# Fitting an antibody to an SCP2 domain

A phenylalanine, with methionines for neighbours, marks a greasy patch on our target, an SCP2 sterol-binding domain-containing protein from Actinomycetota. Here we compare variants of an antibody Fv modelled against that patch and the polar surface beside it. Every structure and binding verdict below comes from computation, not experiment.

Target sequence: MSKYLTQEWLDETGKMADSQPERPGASARMQYVITGGPEGDIKYYWILENGKILESKLGELPDSDFTMTLTYDDSVKVQKGELDANAAFMQGRMKVTGNMGKLMTLMPLTNSPEYKALQEEIREITEY

Starting design: VH: QVQLQQSGPRLVRPSQTLSLTCAISGDSDPTTVYVYSWIRQSPSRGLEWLGRTASHMPWLNDYAVSVKSRITVNPDTSRNQFTLQLNSVTPEDTALYYCARISRYDLEGAFAYWGQGTLVTVSS VL: QSALTQPASVSGSPGQSITISCTGTSSDVGRMDYVSWYQQHPDKAPKVLLYDVSKRPSGVSSRFSGSKSGNTASLTISGLQAEDQADYHCSSYASDYELVFGGGTKLTVL

Co-folded model of the target and the binder:
Amino acid sequence: MSKYLTQEWLDETGKMADSQPERPGASARMQYVITGGPEGDIKYYWILENGKILESKLGELPDSDFTMTLTYDDSVKVQKGELDANAAFMQGRMKVTGNMGKLMTLMPLTNSPEYKALQEEIREITEY
Amino acid sequence: QVQLQQSGPRLVRPSQTLSLTCAISGDSDPTTVYVYSWIRQSPSRGLEWLGRTASHMPWLNDYAVSVKSRITVNPDTSRNQFTLQLNSVTPEDTALYYCARISRYDLEGAFAYWGQGTLVTVSS
Amino acid sequence: QSALTQPASVSGSPGQSITISCTGTSSDVGRMDYVSWYQQHPDKAPKVLLYDVSKRPSGVSSRFSGSKSGNTASLTISGLQAEDQADYHCSSYASDYELVFGGGTKLTVL
């Protein structure tokens, strides 16, 4: 069990993602901004290369391809599966800025059964 | 700053297609993806959400079940606008139609920006 | 018939407080997820007053407050003013993520 939005949580979820299939062309530098949490605003990032996570760390990533911003409360609902991520975006709860071409190359990954199964596994190890 | 300006016909005959356009002006950030909705209002039904679209991502479009078989919402990012098409209209589609944008600032899904409204009458 | 039930009308005098209810009447909207409230003056588009049950956008008076208990959300307007005379609409997301509005409440300030 790892606490949500800690480096330990990022390390654990990164290891769990090692079993994801290689996806040629699914490469991006992705920034997350989580606002208004119990310890304030938290930034973290993922560096993806062909569907594999090369790096996941707290902090700001120089030269990110795109940024996803949402409140802590909404991020917890998404993490728990209580709010679908696409629904969160379409309801205006997730702000997305940056390179639309890069964002679109990730749609096959984020819609895949393997990715959805990983999200379920991550839910089981996450504490709040 | 952000303005949503609606245009389209105010009279449509039954069985025809209702088409409306919403043009967006003001401080738009081209690197931000915005979500837009169509909402209508009538005395008998009150406010009804019809559907939504996002710039560059029309495959995420979502429509109310009551109109899903007849509705299309299309973004046109090159002209900074989006459209509503409602097919096979009946007099029960007579309503005041609004376009609206989710507030970028509020991330909580409220509609802070609305068009001026277009009263569409469906009759012979 | 809306899945969100509001009273058709309410009234109050200047300086009084009033409460408008919004109740989910089906399993799909009974959770009352992300309740918002809109004020609509005649011939005007709706204006958001509250979102996520009780949060106020910048520029909305603290006289407007919101709460939720079970399947019912409430909008309270304290210190009624003549300008508060309007229609008030609640909204909530259904379990399939459709946005649902209540039938609306006409507030008369006497």
């Amino acid at each position: 069990m790892s606490k949500y939005l800690t480096q330990e949580w990022l390390d654990e979820t990164g290891k769990m993602a090692d079993s994801q299939p290689e996806r040629p062309g699914a490469s991006a530098r992705m920034q997350y901004v989580i606002t208004g949490g119990p310890e304030g605003d938290i930034k973290y990032y993922w560096i993806l290369e062909n569907g594999k996570i090369l790096e996941s760390k707290l902090g700001e990533l120089p030269d990110s391809d795109f940024t996803m911003t949402l409140t802590y409360d909404d991020s917890v609902k998404v993490q728990k599966g209580e709010l679908d991520a696409n629904a969160a975006f379409m309801q205006g709860r997730m702000k997305v800025t940056g390179n639309m071409g890069k964002l679109m190359t990730l749609m096959p990954l984020t819609n895949s059964p393997e990715y959805k199964a990983l999200q379920e596994e991550i839910r089981e190890i996450t504490e709040y | 700053q952000v303005q949503l300006q609606q245009s389209g016909p105010r009279l449509v005959r039954p069985s025809q297609t209702l088409s409306l356009t919403c043009a967006i002006s003001g401080d738009s950030d081209p690197t931000t993806v915005y979500v837009y909705s169509w909402i209508r209002q009538s005395p008998s039904r009150g406010l009804e959400w019809l559907g939504r679209t996002a710039s560059h991502m029309p495959w995420l479009n979502d429509y109310a079940v009551s109109v899903k078989s007849r509705i299309t919402v299309n973004p046109d990012t090159s002209r900074n606008q989006f459209t509503l098409q409602l097919n096979s209209v009946t007099p029960e589609d007579t309503a005041l139609y609004y376009c609206a944008r989710i507030s970028r600032y509020d991330l909580e899904g409220a509609f802070a920006y609305w068009g001026q409204g277009t009263l569409v009458t469906v009759s012979s | 018939q809306s899945a969100l039930t509001q009273p058709a009308s309410v009234s109050g005098s200047p300086g009084q407080s009033i409460t408008i209810s919004c109740t989910g009447t089906s399993s799909d909207v009974g959770r009352m997820d992300y309740v918002s409230w809109y004020q609509q003056h005649p011939d005007k588009a709706p204006k958001v007053l509250l979102y996520d049950v009780s949060k106020r956008p910048s520029g909305v008076s603290s006289r407007f407050s919101g709460s939720k208990s079970g399947n019912t959300a409430s909008l309270t307007i304290s210190g009624l003013q003549a300008e508060d005379q309007a229609d008030y609409h609640c909204s909530s997301y259904a379990s399939d993520y459709e946005l649902v509005f209540g039938g609306g409440t006409k507030l008369t300030v006497l």

Numbering runs sequentially along each chain rather than following an antibody scheme. Antibody residues are labelled heavy or light, and all others belong to the target.

At the start, CDR-H1 and CDR-H2 cover that phenylalanine, Phe89, along with Met90, while CDR-H3 and CDR-L1 meet the charged Asp74, Lys77, Arg93 and Lys95. Each step edits the baseline, meaning the best design so far.

## 1. Light p.Tyr34Trp

Q: What would you expect light p.Tyr34Trp to do to binding, if anything?

A: Probably weaken it greatly, so tyrosine stays. In CDR-L1, light Tyr34 hydrogen-bonds to Asp74 and Lys77 and rests against Lys77 and Arg93. Tryptophan is bulkier and lacks the hydroxyl, so it may not fit, but the variant yields no reliable pose to check.

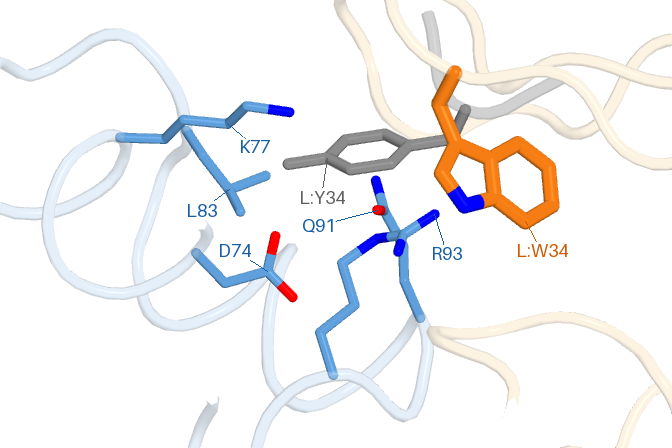
Light p.Tyr34Trp overlaid on the earlier pose, with the old side chain gray, the new one orange, and target residues including Asp74, Lys77 and Arg93 blue. Only one of the repeated predictions is pictured each time, with dashes for its possible hydrogen bonds; the text follows the consensus of the predictions, so the two can differ.

## 2. Light p.Tyr34Met

Q: How would you characterise the impact of light p.Tyr34Met on the bound state?

A: It is predicted to be destabilised, and the edit is dropped. Methionine still touches Arg93 but loses the hydrogen bonds to Asp74 and Lys77. A new salt bridge from light Asp33 to Arg93 apparently cannot compensate. Both replacements suggest that tyrosine's hydroxyl-bearing ring suits this charged spot.

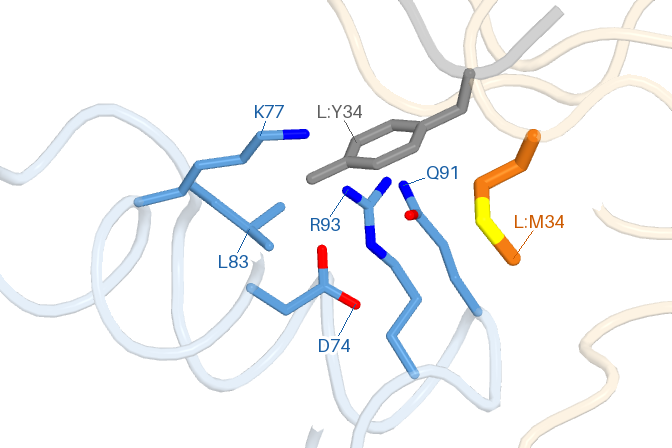
Light p.Tyr34Met beside Asp74, Lys77 and Arg93.

## 3. Heavy p.Thr53Ala

Q: Rank heavy p.Thr53Ala against the baseline: which binds more strongly?

A: Neither; they look equivalent in the prediction, so the baseline stands. Either residue only grazes Met90 from CDR-H2, suggesting that threonine's hydroxyl adds little. Elsewhere, heavy Trp59 picks up Met107, while light Tyr34 stops packing against Lys77.

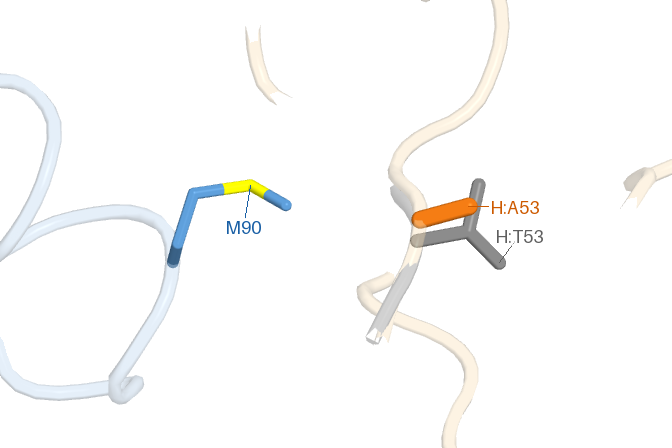
Heavy p.Thr53Ala beside Met90.

## 4. Heavy p.Thr32Ser and p.Leu107Val

Q: What should heavy p.Thr32Ser and heavy p.Leu107Val together do to binding?

A: Probably nothing, and neither is kept. In CDR-H1, heavy Thr32 lies against Lys95 and Thr97, whereas the smaller serine just brushes Val96 and Thr97. Heavy 107, in CDR-H3, has no lasting target contact either way. Heavy Glu108 gains a salt bridge to Lys95 and heavy Val35 loses Phe89, so gains and losses may cancel.

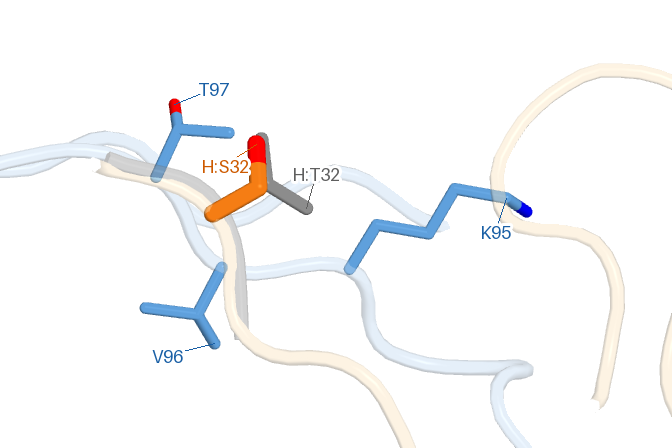
Heavy p.Thr32Ser beside Lys95, Val96 and Thr97.

## 5. Heavy p.Arg104Gln

Q: How does heavy p.Arg104Gln affect the bound state?

A: The modelled complex is stabilised, and this becomes the baseline. The CDR-H3 arginine lies against Lys95, another positive residue. Glutamine keeps that packing and adds a hydrogen bond to the Met94 backbone, so a neutral amide seems the better match. Heavy Tyr105 also gains a hydrogen bond to Thr35 and heavy Trp59 reaches Met107, though light Tyr34 loses its packing against Lys77.

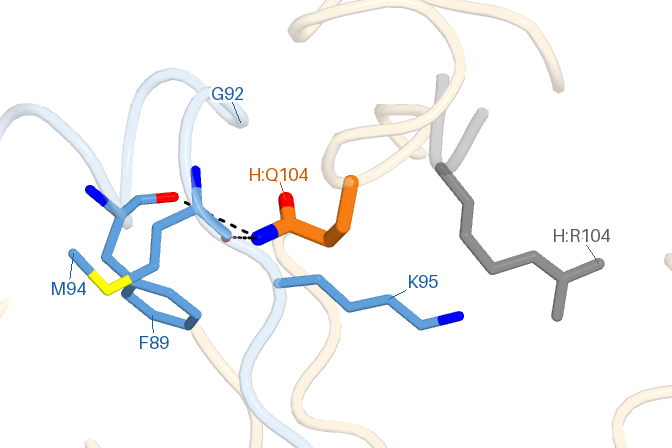
Heavy p.Arg104Gln among Phe89, Gly92, Met94 and Lys95.

## 6. Heavy p.Gly109Asp

Q: Which binds more strongly, heavy p.Gly109Asp or the baseline?

A: The baseline, by prediction, so glycine stays. This CDR-H3 glycine shares a backbone hydrogen bond with Gly92, while aspartate makes no consistent target contact. Heavy Gln104 loses its bond to Met94, and heavy Tyr105 leaves Thr71. Light Asp52 gains a salt bridge to Arg93 and heavy Glu108 moves away from Asp74, but that seems insufficient. The loop may need glycine's small size or flexibility.

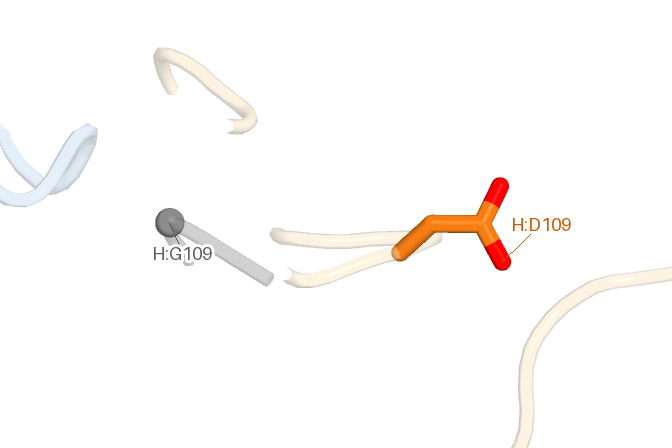
Heavy p.Gly109Asp, with the old binder overlaid on the new pose.

## 7. Heavy p.Glu108Asp

Q: What would you expect heavy p.Glu108Asp to do to binding strength?

A: Probably nothing, and the baseline holds. With either acid, this CDR-H3 position hydrogen-bonds to Arg93 through its backbone and puts a negative charge near Asp74. Shortening the side chain leaves that likely repulsion in place.

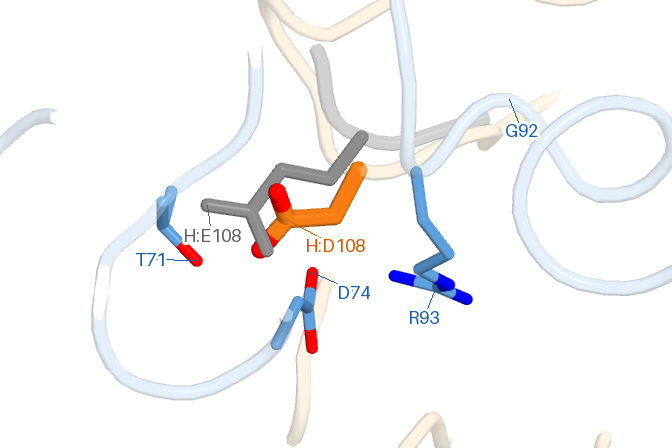
Heavy p.Glu108Asp among Thr71, Asp74, Gly92 and Arg93.

## 8. Heavy p.Gln104Tyr

Q: What is the impact of heavy p.Gln104Tyr on the bound state?

A: It is computed to be less stable, so glutamine remains. Tyrosine sits against Gly92 and Lys95 but gives up the hydrogen bond to Met94. Next door, heavy Tyr105 loses its hold on Thr35 and Leu70. Removing arginine's charge is therefore probably not the whole story: glutamine's size and amide appear to matter.

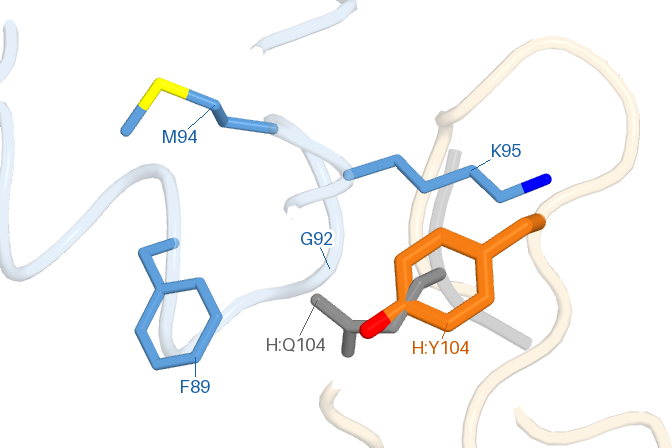
Heavy p.Gln104Tyr among Phe89, Gly92, Met94 and Lys95.

## 9. Heavy p.Val33Ala

Q: Rank heavy p.Val33Ala against the baseline: which holds the target more tightly?

A: The variant is predicted to, and it is carried forward. In CDR-H1, valine packs against Phe89, Val96 and Met100. Alanine retains the Phe89 contact and the backbone hydrogen bond with Val96, but sheds the other packing. The contacts alone do not explain the gain.

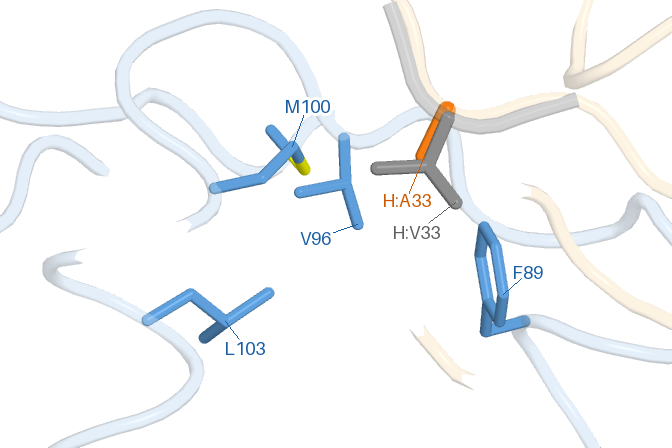
Heavy p.Val33Ala among Phe89, Val96, Met100 and Leu103.

## 10. Heavy p.Glu108Gly and light p.Met32Tyr

Q: What might heavy p.Glu108Gly with light p.Met32Tyr do to binding?

A: They are predicted to strengthen it, and both join the baseline. Heavy Gly108 removes the negative charge near Asp74 and hydrogen-bonds to Arg93 through its backbone. In CDR-L1, where methionine has no stable contact, light Tyr32 leans on Lys77 and hydrogen-bonds to the Glu82 backbone.

Light Arg31 and light Tyr97 gain bonds to the backbones of Glu82 and Asp84, respectively, while light Tyr34 trades its Lys77 hydrogen bond for packing against Leu83. Charge relief and new contacts are both plausible causes, and neither edit is tested alone.

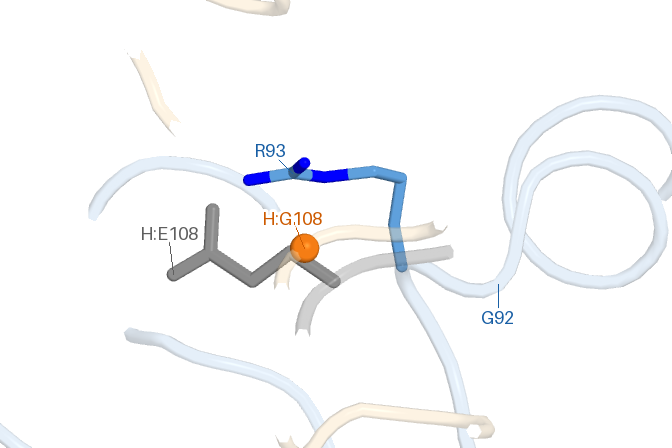
Heavy p.Glu108Gly beside Gly92 and Arg93.

## 11. Heavy p.Thr31Asp

Q: How would you describe the bound state after heavy p.Thr31Asp?

A: Its predicted stability is essentially unaltered, so threonine stays. This CDR-H1 position bonds to Gly98 backbone to backbone, which aspartate also allows. Elsewhere, light Asp96 gains contacts with Asp84, Ala87 and Gln91, while light Tyr34 loses Leu83 and light Tyr97 loses its Asp84 hydrogen bond.

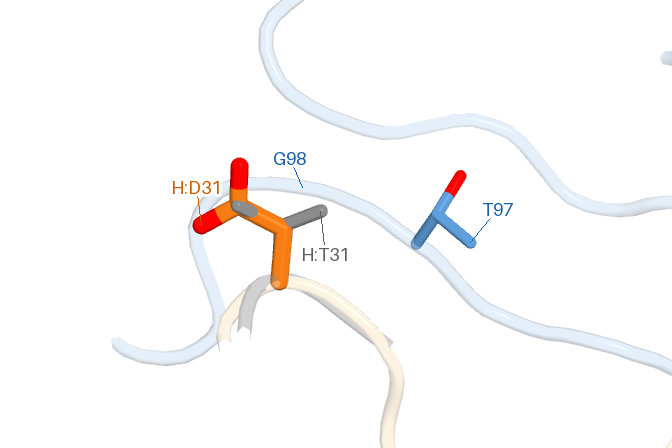
Heavy p.Thr31Asp beside Thr97 and Gly98.

## 12. Heavy p.Ala54Phe and p.Tyr105Asn

Q: Which binds more strongly, the baseline or heavy p.Ala54Phe with heavy p.Tyr105Asn?

A: The baseline is expected to, so both edits are dropped. In CDR-H2, phenylalanine touches Phe89 and Met90 as alanine does, but heavy Met57 and heavy Leu60 lose Phe89, perhaps through crowding. In CDR-H3, asparagine keeps the Thr69 contact and Gly92 backbone bond and adds contacts with Lys95 and Arg93. However, it forfeits tyrosine's hydrogen bond to Thr35 and packing against Thr35, Leu70 and Thr71. Either edit, or both, could be responsible.

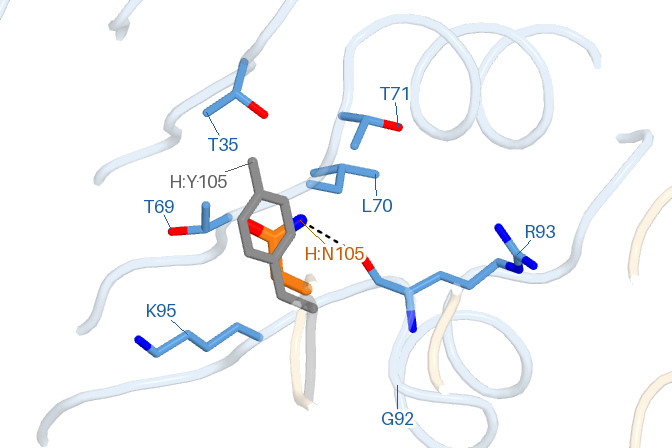
Heavy p.Tyr105Asn among Thr35, Thr69, Leu70, Thr71, Gly92, Arg93 and Lys95.

## 13. Light p.Tyr97Asn

Q: What, if anything, should light p.Tyr97Asn do to binding?

A: Probably nothing, and it is not kept. The CDR-L3 tyrosine covers Leu83, Asp84 and Ala87 and hydrogen-bonds to the Asp84 backbone. Asparagine bonds to Gln91 instead, and heavy Gly108 loses its bond to Arg93. The contacts do not make clear why these losses cost so little.

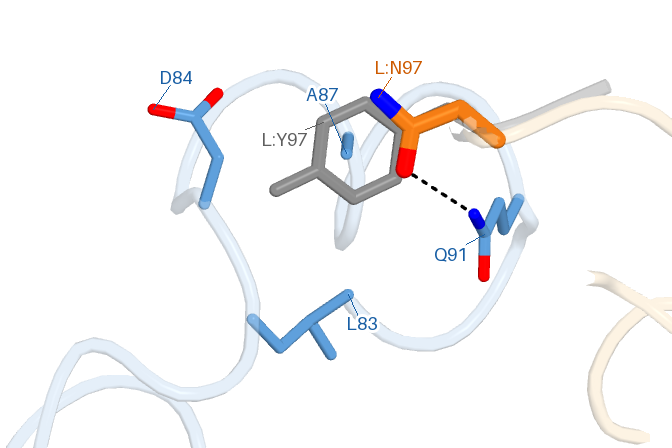
Light p.Tyr97Asn among Leu83, Asp84, Ala87 and Gln91.

## 14. Heavy p.Thr31Ala

Q: How does the bound state respond to heavy p.Thr31Ala?

A: Its modelled stability is about the same, and the baseline stands. The backbone bond to Gly98 persists with threonine, aspartate or alanine, suggesting that the side chain matters little.

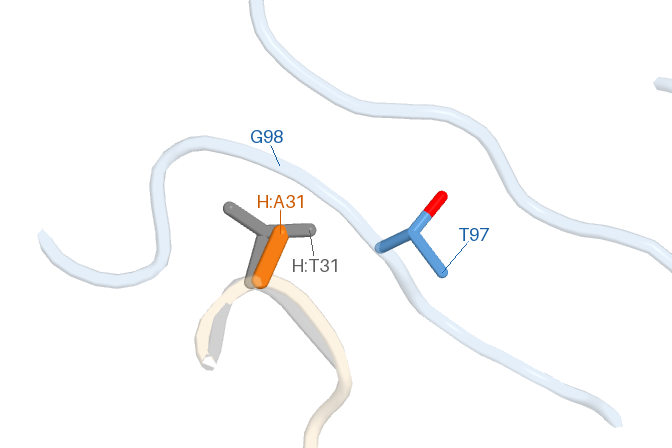
Heavy p.Thr31Ala beside Thr97 and Gly98.

## What this target wants

The top-ranked design carries heavy p.Val33Ala, p.Arg104Gln and p.Glu108Gly, plus light p.Met32Tyr. It is predicted to bind far better than the start, with a confidently modelled interface.

Final design: VH: QVQLQQSGPRLVRPSQTLSLTCAISGDSDPTTAYVYSWIRQSPSRGLEWLGRTASHMPWLNDYAVSVKSRITVNPDTSRNQFTLQLNSVTPEDTALYYCARISQYDLGGAFAYWGQGTLVTVSS VL: QSALTQPASVSGSPGQSITISCTGTSSDVGRYDYVSWYQQHPDKAPKVLLYDVSKRPSGVSSRFSGSKSGNTASLTISGLQAEDQADYHCSSYASDYELVFGGGTKLTVL

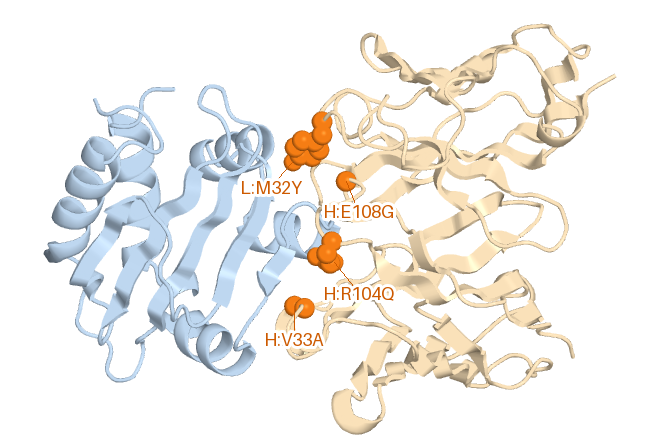
The final complex, with the target pale blue, the binder pale orange and side chains that differ from the start as orange spheres.

Around Phe89 and Met90, the predictions favor hydrophobic cover from heavy Ala33, Val35, Ala54, Met57 and Leu60, with heavy Trp59 reaching Met104 and Met107. Alanine is preferred to valine at heavy 33.

On the polar surface, they favor neutral hydrogen-bonding side chains: heavy Gln104 for the Met94 backbone and light Tyr34 for Asp74. Heavy Tyr105, heavy Gly108 and light Tyr32 also fit, though their support comes from paired edits. Heavy 31, heavy 53 and light 97 tolerate the replacements tried.

The predictions argue against tryptophan or methionine at light 34, arginine or tyrosine at heavy 104, and aspartate in place of heavy Gly109. More tentatively, they suggest avoiding bulk at heavy 54 and an acid facing Asp74.